The target is a DUF6303 family protein from Streptomyces.

Target sequence: MTQTVRAGFGWSSEESAWVLYIISPGLEPSELAVSWPEAVAPPSLLERYDVLAELGYAVVQGGPEAWEWSEAADDRGEPFLLAYAVVRPLTDREVTEQAALGPG

Starting minibinder sequence: SSEAERLLAEARAVLENPDATLDDLFEMFSALTDYFEENRAAMSDEDLARFREAIRKILRRIIRYFFRNRDKKRRRYRRNR

Predicted structure:
């Protein structure tokens, strides 16, 4: 049974990086994560979608509304931003098309 | 509904368990967001708020767990910017 999959996205002060990762029960989350070290601004929607595709996923609903943002605080009270989006595995056709398109 | 109350109670139990694993958090997050996405149109404003709060707390816990354990175990750099 394929469970619903989400992608998480947020700033990590520990990594000094924006991080995107797949939230899927049963998968090792540390193997499905990408970071943008030293990025000043959050990566664009296109950058996030490119990374998701490299990880084998696509957002179910496109555009900025796909991301549910919130602000949280760590144990020290420092604010950080976090978000999630509903994603799905790429279909076999999409995987083939992704490989055929190449870099651009 | 009784399923909504069960899920919220389960979420509370997971959040109160300091030994919850990352996989426990992932499973709880998926269950809450599945219910929320499928039922939000029929949910009361109160239930919407309760689910949003639970989802946020679980996601916050996932983020903390993930980054607290990122030492030398696992680092991935793609697309240097």
């Amino acid at each position: 049974m394929t469970q619903t999959v989400r992608a998480g996205f947020g700033w990590s002060s520990e990594e000094s990086a924006w991080v995107l990762y797949i939230i899927s029960p049963g998968l090792e989350p540390s193997e499905l994560a990408v970071s943008w070290p030293e990025a000043v601004a959050p990566p664009s929607l296109l950058e996030r979608y490119d990374v998701l595709a490299e990880l084998g996923y696509a957002v179910v609903q496109g555009g900025p509304e796909a991301w549910e943002w919130s602000e949280a605080a760590d144990d020290r009270g420092e604010p950080f931003l976090l978000a999630y989006a509903v994603v799905r595995p790429l279909t076999d056709r999409e995987v083939t098309e992704q490989a055929a398109l190449g870099p651009g | 509904s009784s399923e909504a109350e069960r899920l919220l109670a389960e979420a509370r139990a997971v959040l109160e368990n300091p030994d919850a694993t990352l996989d426990d958090l992932f499973e709880m997050f998926s269950a809450l967001t599945d219910y929320f996405e499928e039922n939000r149109a029929a949910m009361s404003d109160e239930d919407l708020a309760r689910f949003r709060e639970a989802i946020r707390k679980i996601l916050r816990r996932i983020i903390r767990y993930f980054f607290r354990n990122r030492d030398k175990k696992r680092r991935r750099y793609r697309r240097n910017r």

Nothing here was measured: all structures and effects on binding are computed predictions.

## Candidate 1

The starting binder has no reliably modelled position on the target, so its contacts are unknown. If Phe29 to Ile, Asp34 to Val and Arg79 to Ala were its only mutations, would predicted binding remain the same?

No, it would decrease. With two changes in helix 2 and one in the tail, the binder still cannot be placed, and no contacts explain the loss. The starting design remains the current lead.

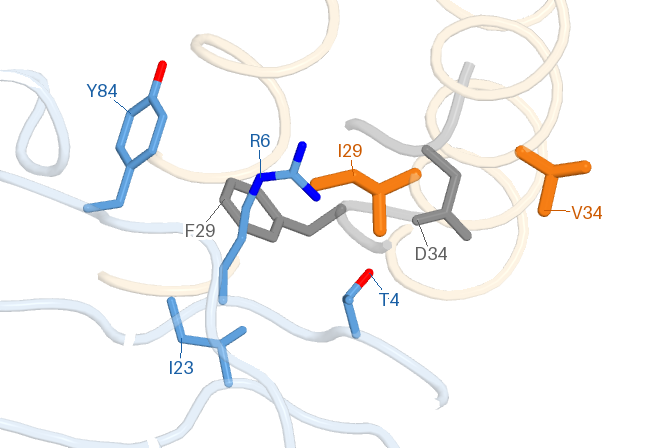
Phe29 to Ile and Asp34 to Val, with old side chains gray, new ones orange, and target Thr4, Arg6, Ile23 and Tyr84 blue. These views use one predicted model apiece and draw its polar contacts as dashes; only those that persist from model to model count as bonds in the text.

## Candidate 2

Binder Ser30 lies in helix 2, with no known partners. Is predicted binding up, down or flat after Ser30 to Gly?

Flat. Removing this small side chain leaves the binder's placement unresolved, and the mutation is not kept.

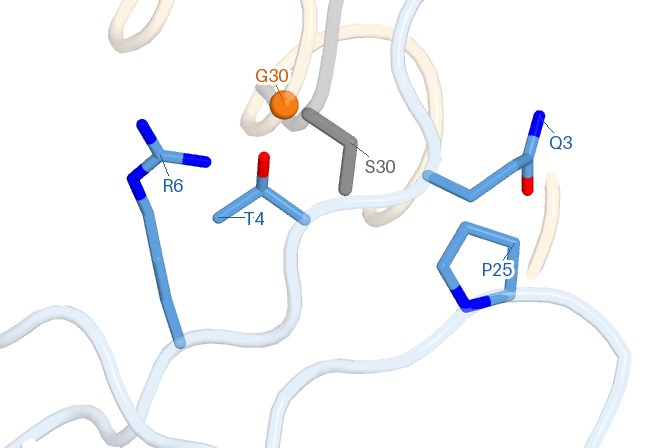
Ser30 to Gly, with target Gln3, Thr4, Arg6 and Pro25.

## Candidate 3

What happens to affinity when Arg78 to Gly is introduced into the binder's tail, where contacts are likewise unknown?

Predicted affinity holds steady. The glycine just grazes target Val34 and Ser35, apparently too lightly to matter, and the current lead is unchanged.

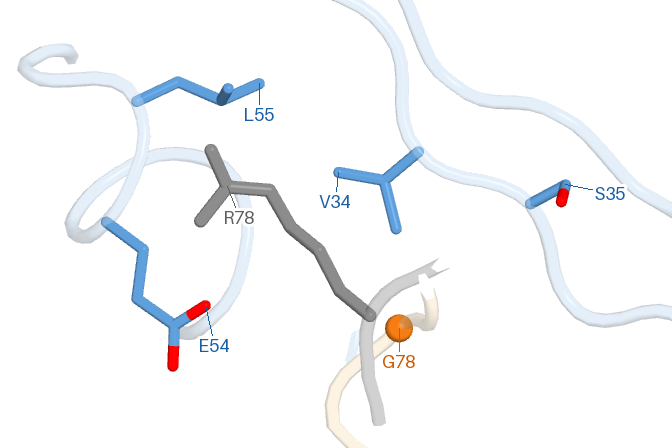
Arg78 to Gly, with target Val34, Ser35, Glu54 and Leu55.

## Candidate 4

Binder Leu22 and Phe29 in helix 2, and Arg76 in the strand, have no established contacts. Would binding remain the same with Leu22 to Phe, Phe29 to Gln and Arg76 to Lys?

No, it is predicted to decrease, and the set is dropped. Both candidates that replace Phe29 fare worse, but each carries other mutations and neither yields a dependable complex, so the cause is uncertain.

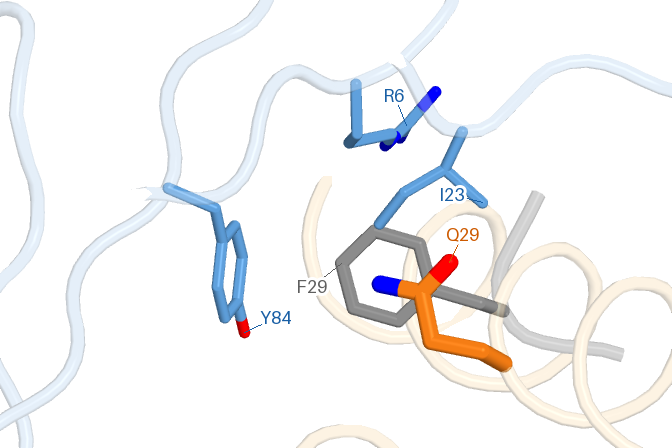
Phe29 to Gln, with target Arg6, Ile23 and Tyr84.

## Candidate 5

Binder Phe67 sits in helix 3, its partners undetermined. Does modelled binding go up, go down or stay flat after Phe67 to Tyr?

It stays flat. Adding a hydroxyl to the ring does not settle where the binder sits, and phenylalanine is retained.

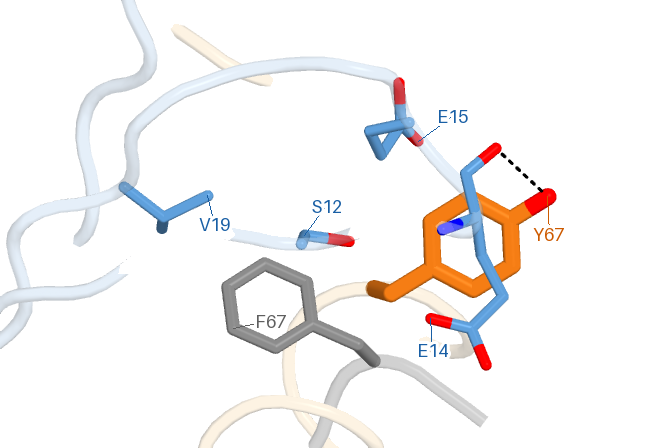
Phe67 to Tyr, with target Ser12, Glu14, Glu15 and Val19.

## Candidate 6

Arg74, in the binder's strand, also has no assigned contacts. What happens to affinity with Arg74 to Met?

Predicted affinity rises sharply, and this becomes the current lead. The binder now takes a definite position, with Met74 against target Ala33 and Ser35. A flexible, nonpolar side chain probably suits this uncharged patch of the target's strand better than arginine, whose charge is costly to shield from water.

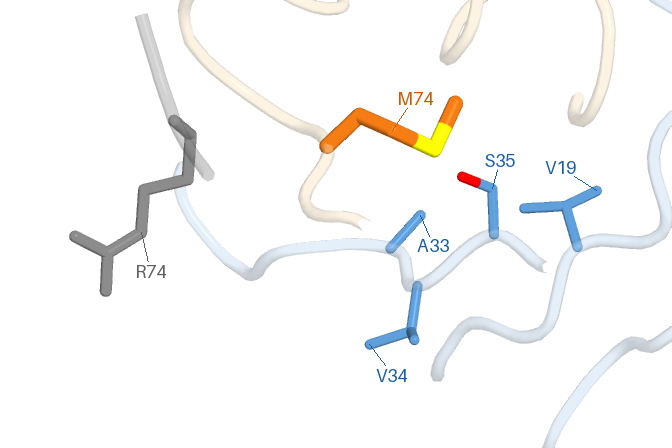
Arg74 to Met, with the old binder laid onto the new pose beside target Val19, Ala33, Val34 and Ser35.

## Candidate 7

Binder Ser30 brushes target Arg6, Ile23 and Pro25. Binder Thr33 hydrogen-bonds to target Arg6 and contacts Tyr84, while binder Phe67 rests against target Ser12, Glu15, Ala17 and Val19. If Ser30 to Tyr, Thr33 to Val and Phe67 to Tyr were the only differences, would binding remain the same?

Yes, it is predicted to stay about the same, so none is kept. The new Tyr30 fits against target Val5, Arg6, Ile23 and Pro25 and hydrogen-bonds to the target backbone. However, binder Val33 cannot make threonine's hydrogen bond, binder Asp34 loses its salt bridge to target Arg6, and binder Tyr67 reaches only target Glu14 and Glu15. Gains and losses may cancel.

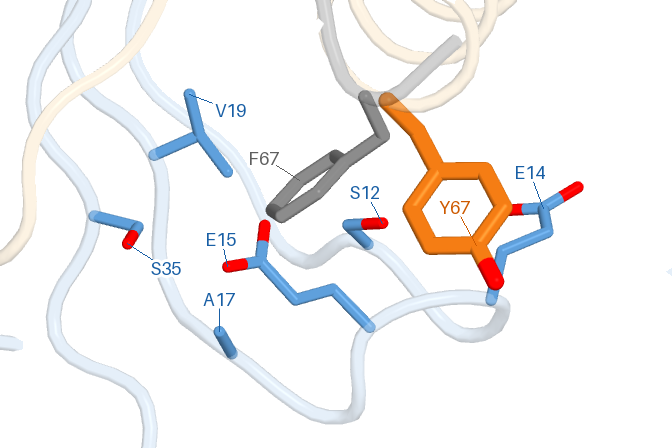
Phe67 to Tyr, with target Ser12, Glu14, Glu15, Ala17, Val19 and Ser35.

## Candidate 8

Binder Arg56, in helix 3, hydrogen-bonds to target Ser70 and the Glu71 backbone and contacts Ala72 and Leu82. The binder's loop residue Lys73 bonds to the backbone of target Pro29 and Ala33, and binder Arg76 leans on target Pro37. Is binding up, down or flat after Arg56 to Ala, Lys73 to Tyr and Arg76 to Asp?

Up, in the prediction, and all three enter the current lead. The new Ala56 still touches target Ser70. Binder Tyr73 lies against target Pro29 and pairs its backbone with Leu32 as well as Ala33, while binder Asp76 keeps the proline contact and adds a hydrogen bond to target Ser35. Better pairing along the strand may explain the gain, though no single mutation can be credited.

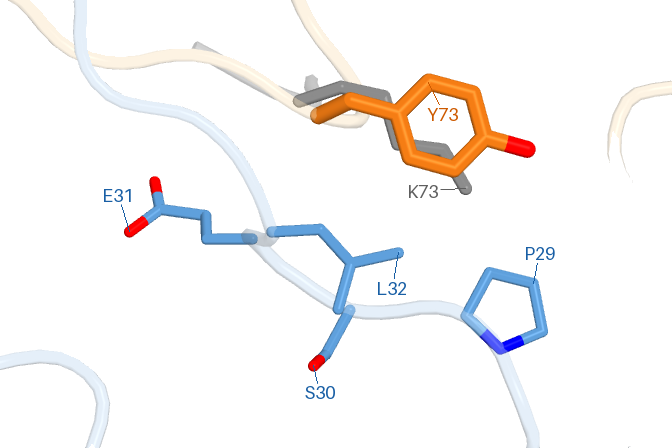
Lys73 to Tyr, with target Pro29, Ser30, Glu31 and Leu32.

## Candidate 9

Binder Phe36 skims target Glu68 and Tyr84, binder Arg52 skims target Glu68 and Ser70, and binder Phe66 sits against target Tyr21, Leu32 and Ala33. What happens to affinity with Phe36 to Tyr, Arg52 to Lys and Phe66 to Tyr?

Computed affinity holds steady, and the current lead stands. The new Tyr36 hydrogen-bonds to target Glu68, Lys52 meets target Ser70, and Tyr66 adds a bond to the backbone of target Ile22. These hydrogen bonds may only repay the cost of taking polar groups out of water.

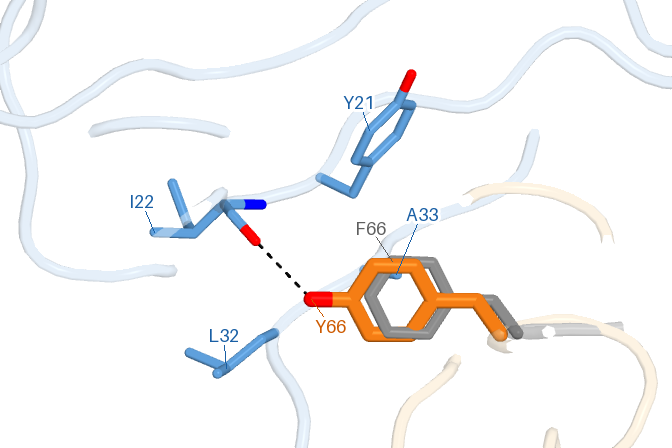
Phe66 to Tyr, with target Tyr21, Ile22, Leu32 and Ala33.

## Candidate 10

Binder Tyr73 contacts target Pro29 and pairs with the backbone of Leu32 and Ala33. If Tyr73 to Asn were the only difference, would binding remain the same?

No, it is expected to decrease, so tyrosine stays. Asparagine still touches target Pro29, but its backbone pairs with target Ser30 instead. The side chain seems to influence how this loop lines up with the target's strand, and contacts gained elsewhere do not compensate.

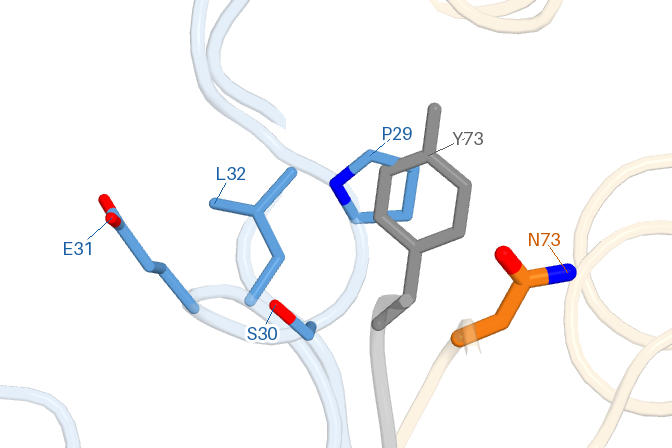
Tyr73 to Asn, with target Pro29, Ser30, Glu31 and Leu32.

## Candidate 11

In the current lead, binder Ser30 only just reaches target Pro25. Is predicted binding up, down or flat after Ser30 to Tyr alone?

Up, and the mutation is carried forward. Tyrosine spreads over target Val5, Arg6, Ile23 and Pro25, hydrogen-bonding to the backbone of Arg6 and Ile23. It likely fills space that serine and glycine leave empty. In candidate 7, the accompanying mutations or the different parent design may have masked this benefit.

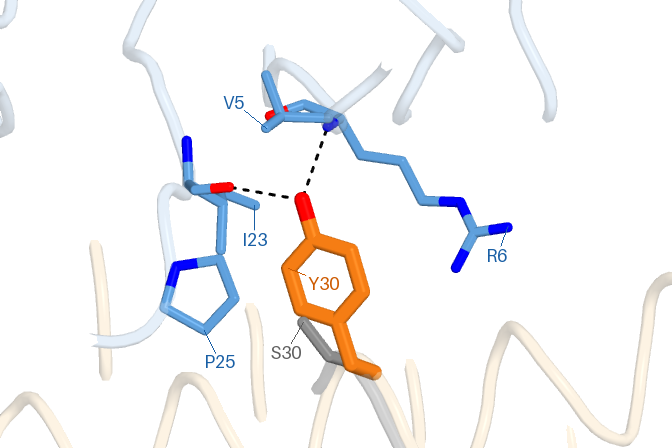
Ser30 to Tyr, with target Val5, Arg6, Ile23 and Pro25.

## Candidate 12

Binder Asp34 forms a salt bridge with target Arg6, and binder Arg52 forms another with target Glu68 while touching Ser70. Binder Phe67 lies against target Glu15, Val19 and Ser35. What happens to affinity with Asp34 to Gln, Arg52 to Phe and Phe67 to Lys?

Predicted affinity falls steeply, and the set is discarded. The binder can no longer be placed reliably. Removing the charge pairs while putting lysine at a partly nonpolar site plausibly explains this, but the effects cannot be separated.

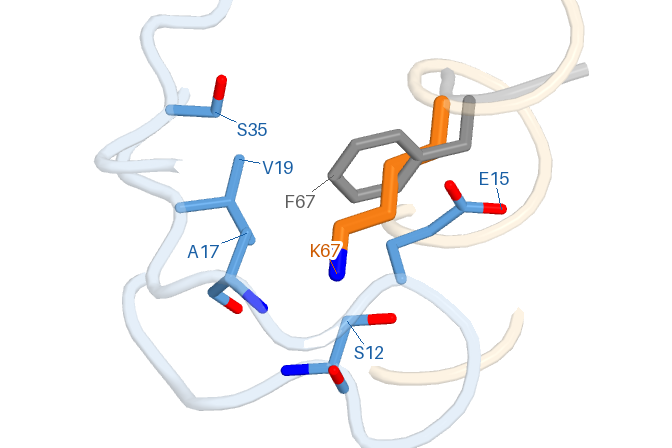
Phe67 to Lys, with the variant laid onto the earlier pose beside target Ser12, Glu15, Ala17, Val19 and Ser35.

## Candidate 13

Binder Arg75 pairs its backbone with target Ala33 and Ser35, while its side chain contacts target Val34 and forms a salt bridge with Glu54. Would binding remain the same with only Arg75 to Ser?

Yes, predicted binding is about the same, and arginine stays. Serine loses the side-chain contacts but preserves the backbone hydrogen bonds, suggesting that strand pairing matters most here.

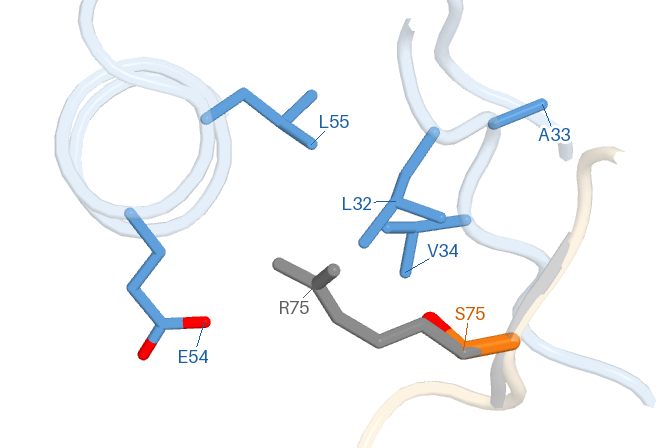
Arg75 to Ser, with target Leu32, Ala33, Val34, Glu54 and Leu55.

## Candidate 14

Binder Arg61, in helix 3, has no lasting target contact, and binder Met74 touches target Ala33. Binder Tyr77 pairs with the backbone of target Ser35 and rests on Trp36 and Val51. Is modelled binding up, down or flat after Arg61 to Ala, Met74 to Ile and Tyr77 to Lys?

Flat, leaving the current lead in place. The new Ala61 stays off the target, and Ile74 makes only glancing contact. Binder Lys77 keeps tyrosine's partners and adds target Val34 and a salt bridge to Glu54. Its long aliphatic stem may stand in for the ring, with the gains perhaps offset by lost contacts, such as binder Ile63 with target Val19.

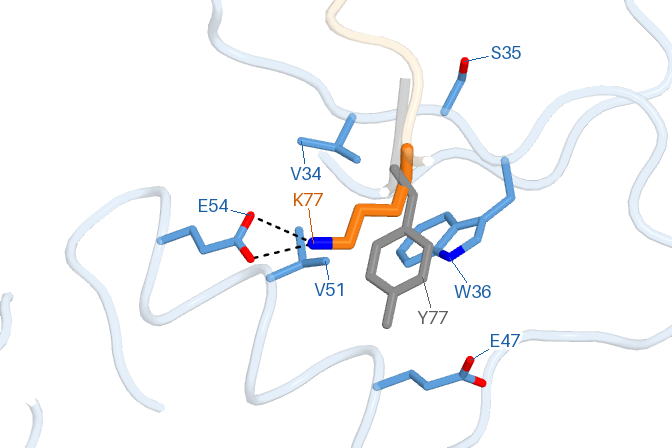
Tyr77 to Lys, with target Val34, Ser35, Trp36, Glu47, Val51 and Glu54.

## Candidate 15

Binder Glu37, in helix 2, touches and hydrogen-bonds to target Tyr84 but lies near the like charge of target Glu68. What happens to affinity when Glu37 to Ala is introduced?

Predicted affinity holds steady, and the mutation is not adopted. Alanine makes no lasting contact, so relief from repulsion may balance the lost interactions.

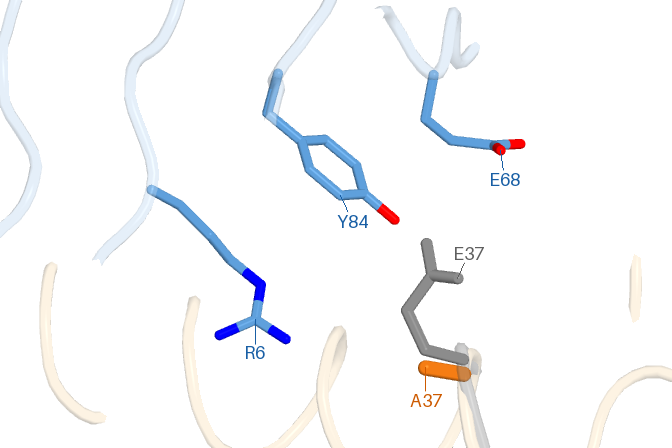
Glu37 to Ala, with target Arg6, Glu68 and Tyr84.

## Candidate 16

Binder Arg64, in helix 3, lies against target Glu14 and forms a salt bridge with it. If Arg64 to Trp were the only difference, would binding remain the same?

No, it is predicted to decrease greatly, and arginine is retained. No dependable complex emerges. Tryptophan cannot supply the positive charge, and its rigid bulk may fit poorly beside this acidic target loop.

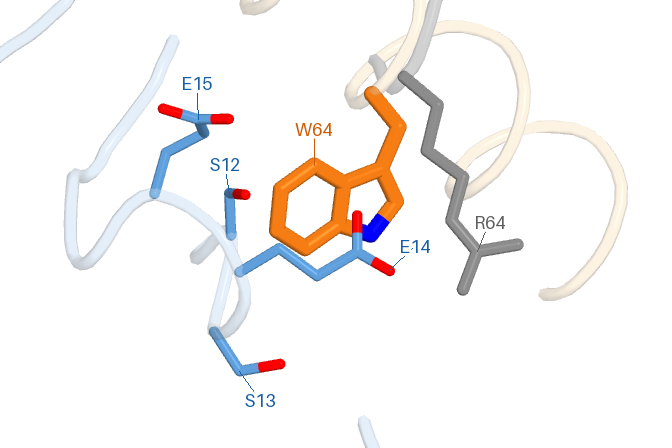
Arg64 to Trp, with the variant laid onto the earlier pose beside target Ser12, Ser13, Glu14 and Glu15.

## What does this target want from a binder?

Candidate 11 is the best design overall and is predicted to bind far better than the start. It carries Ser30 to Tyr, Arg56 to Ala, Lys73 to Tyr, Arg74 to Met and Arg76 to Asp.

Its sequence: SSEAERLLAEARAVLENPDATLDDLFEMFYALTDYFEENRAAMSDEDLARFREAIAKILRRIIRYFFRNRDKYMRDYRRNR

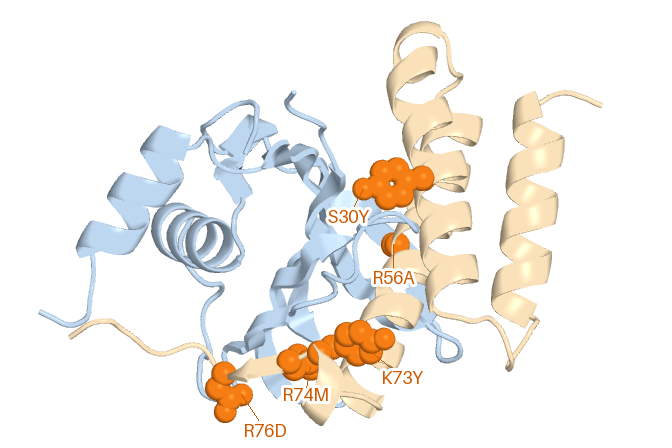
The final complex, with the target pale blue, the binder pale orange and side chains that differ from the start as orange spheres.

The predictions favor a binder whose residues 73 to 77 pair with the target backbone at Ala33 and Ser35. Within that stretch they prefer a nonpolar residue such as methionine at 74 and tyrosine over asparagine at 73, while 75 and 77 appear more tolerant.

In helix 2, they favor tyrosine at 30, alongside binder Phe26 and Phe29 around target Ile23, with binder Thr33 and Asp34 as polar partners for target Arg6. In helix 3, the binder's nonpolar Leu59, Ile63, Phe66 and Phe67 cover target Val19, Tyr21 and Leu82, and arginine at 64 complements target Glu14.

The predictions argue against arginine at binder position 74, tryptophan at 64, and removing the charges at 34 and 52 together with the ring at 67. Extra hydrogen bonds or salt bridges do not by themselves ensure a predicted gain.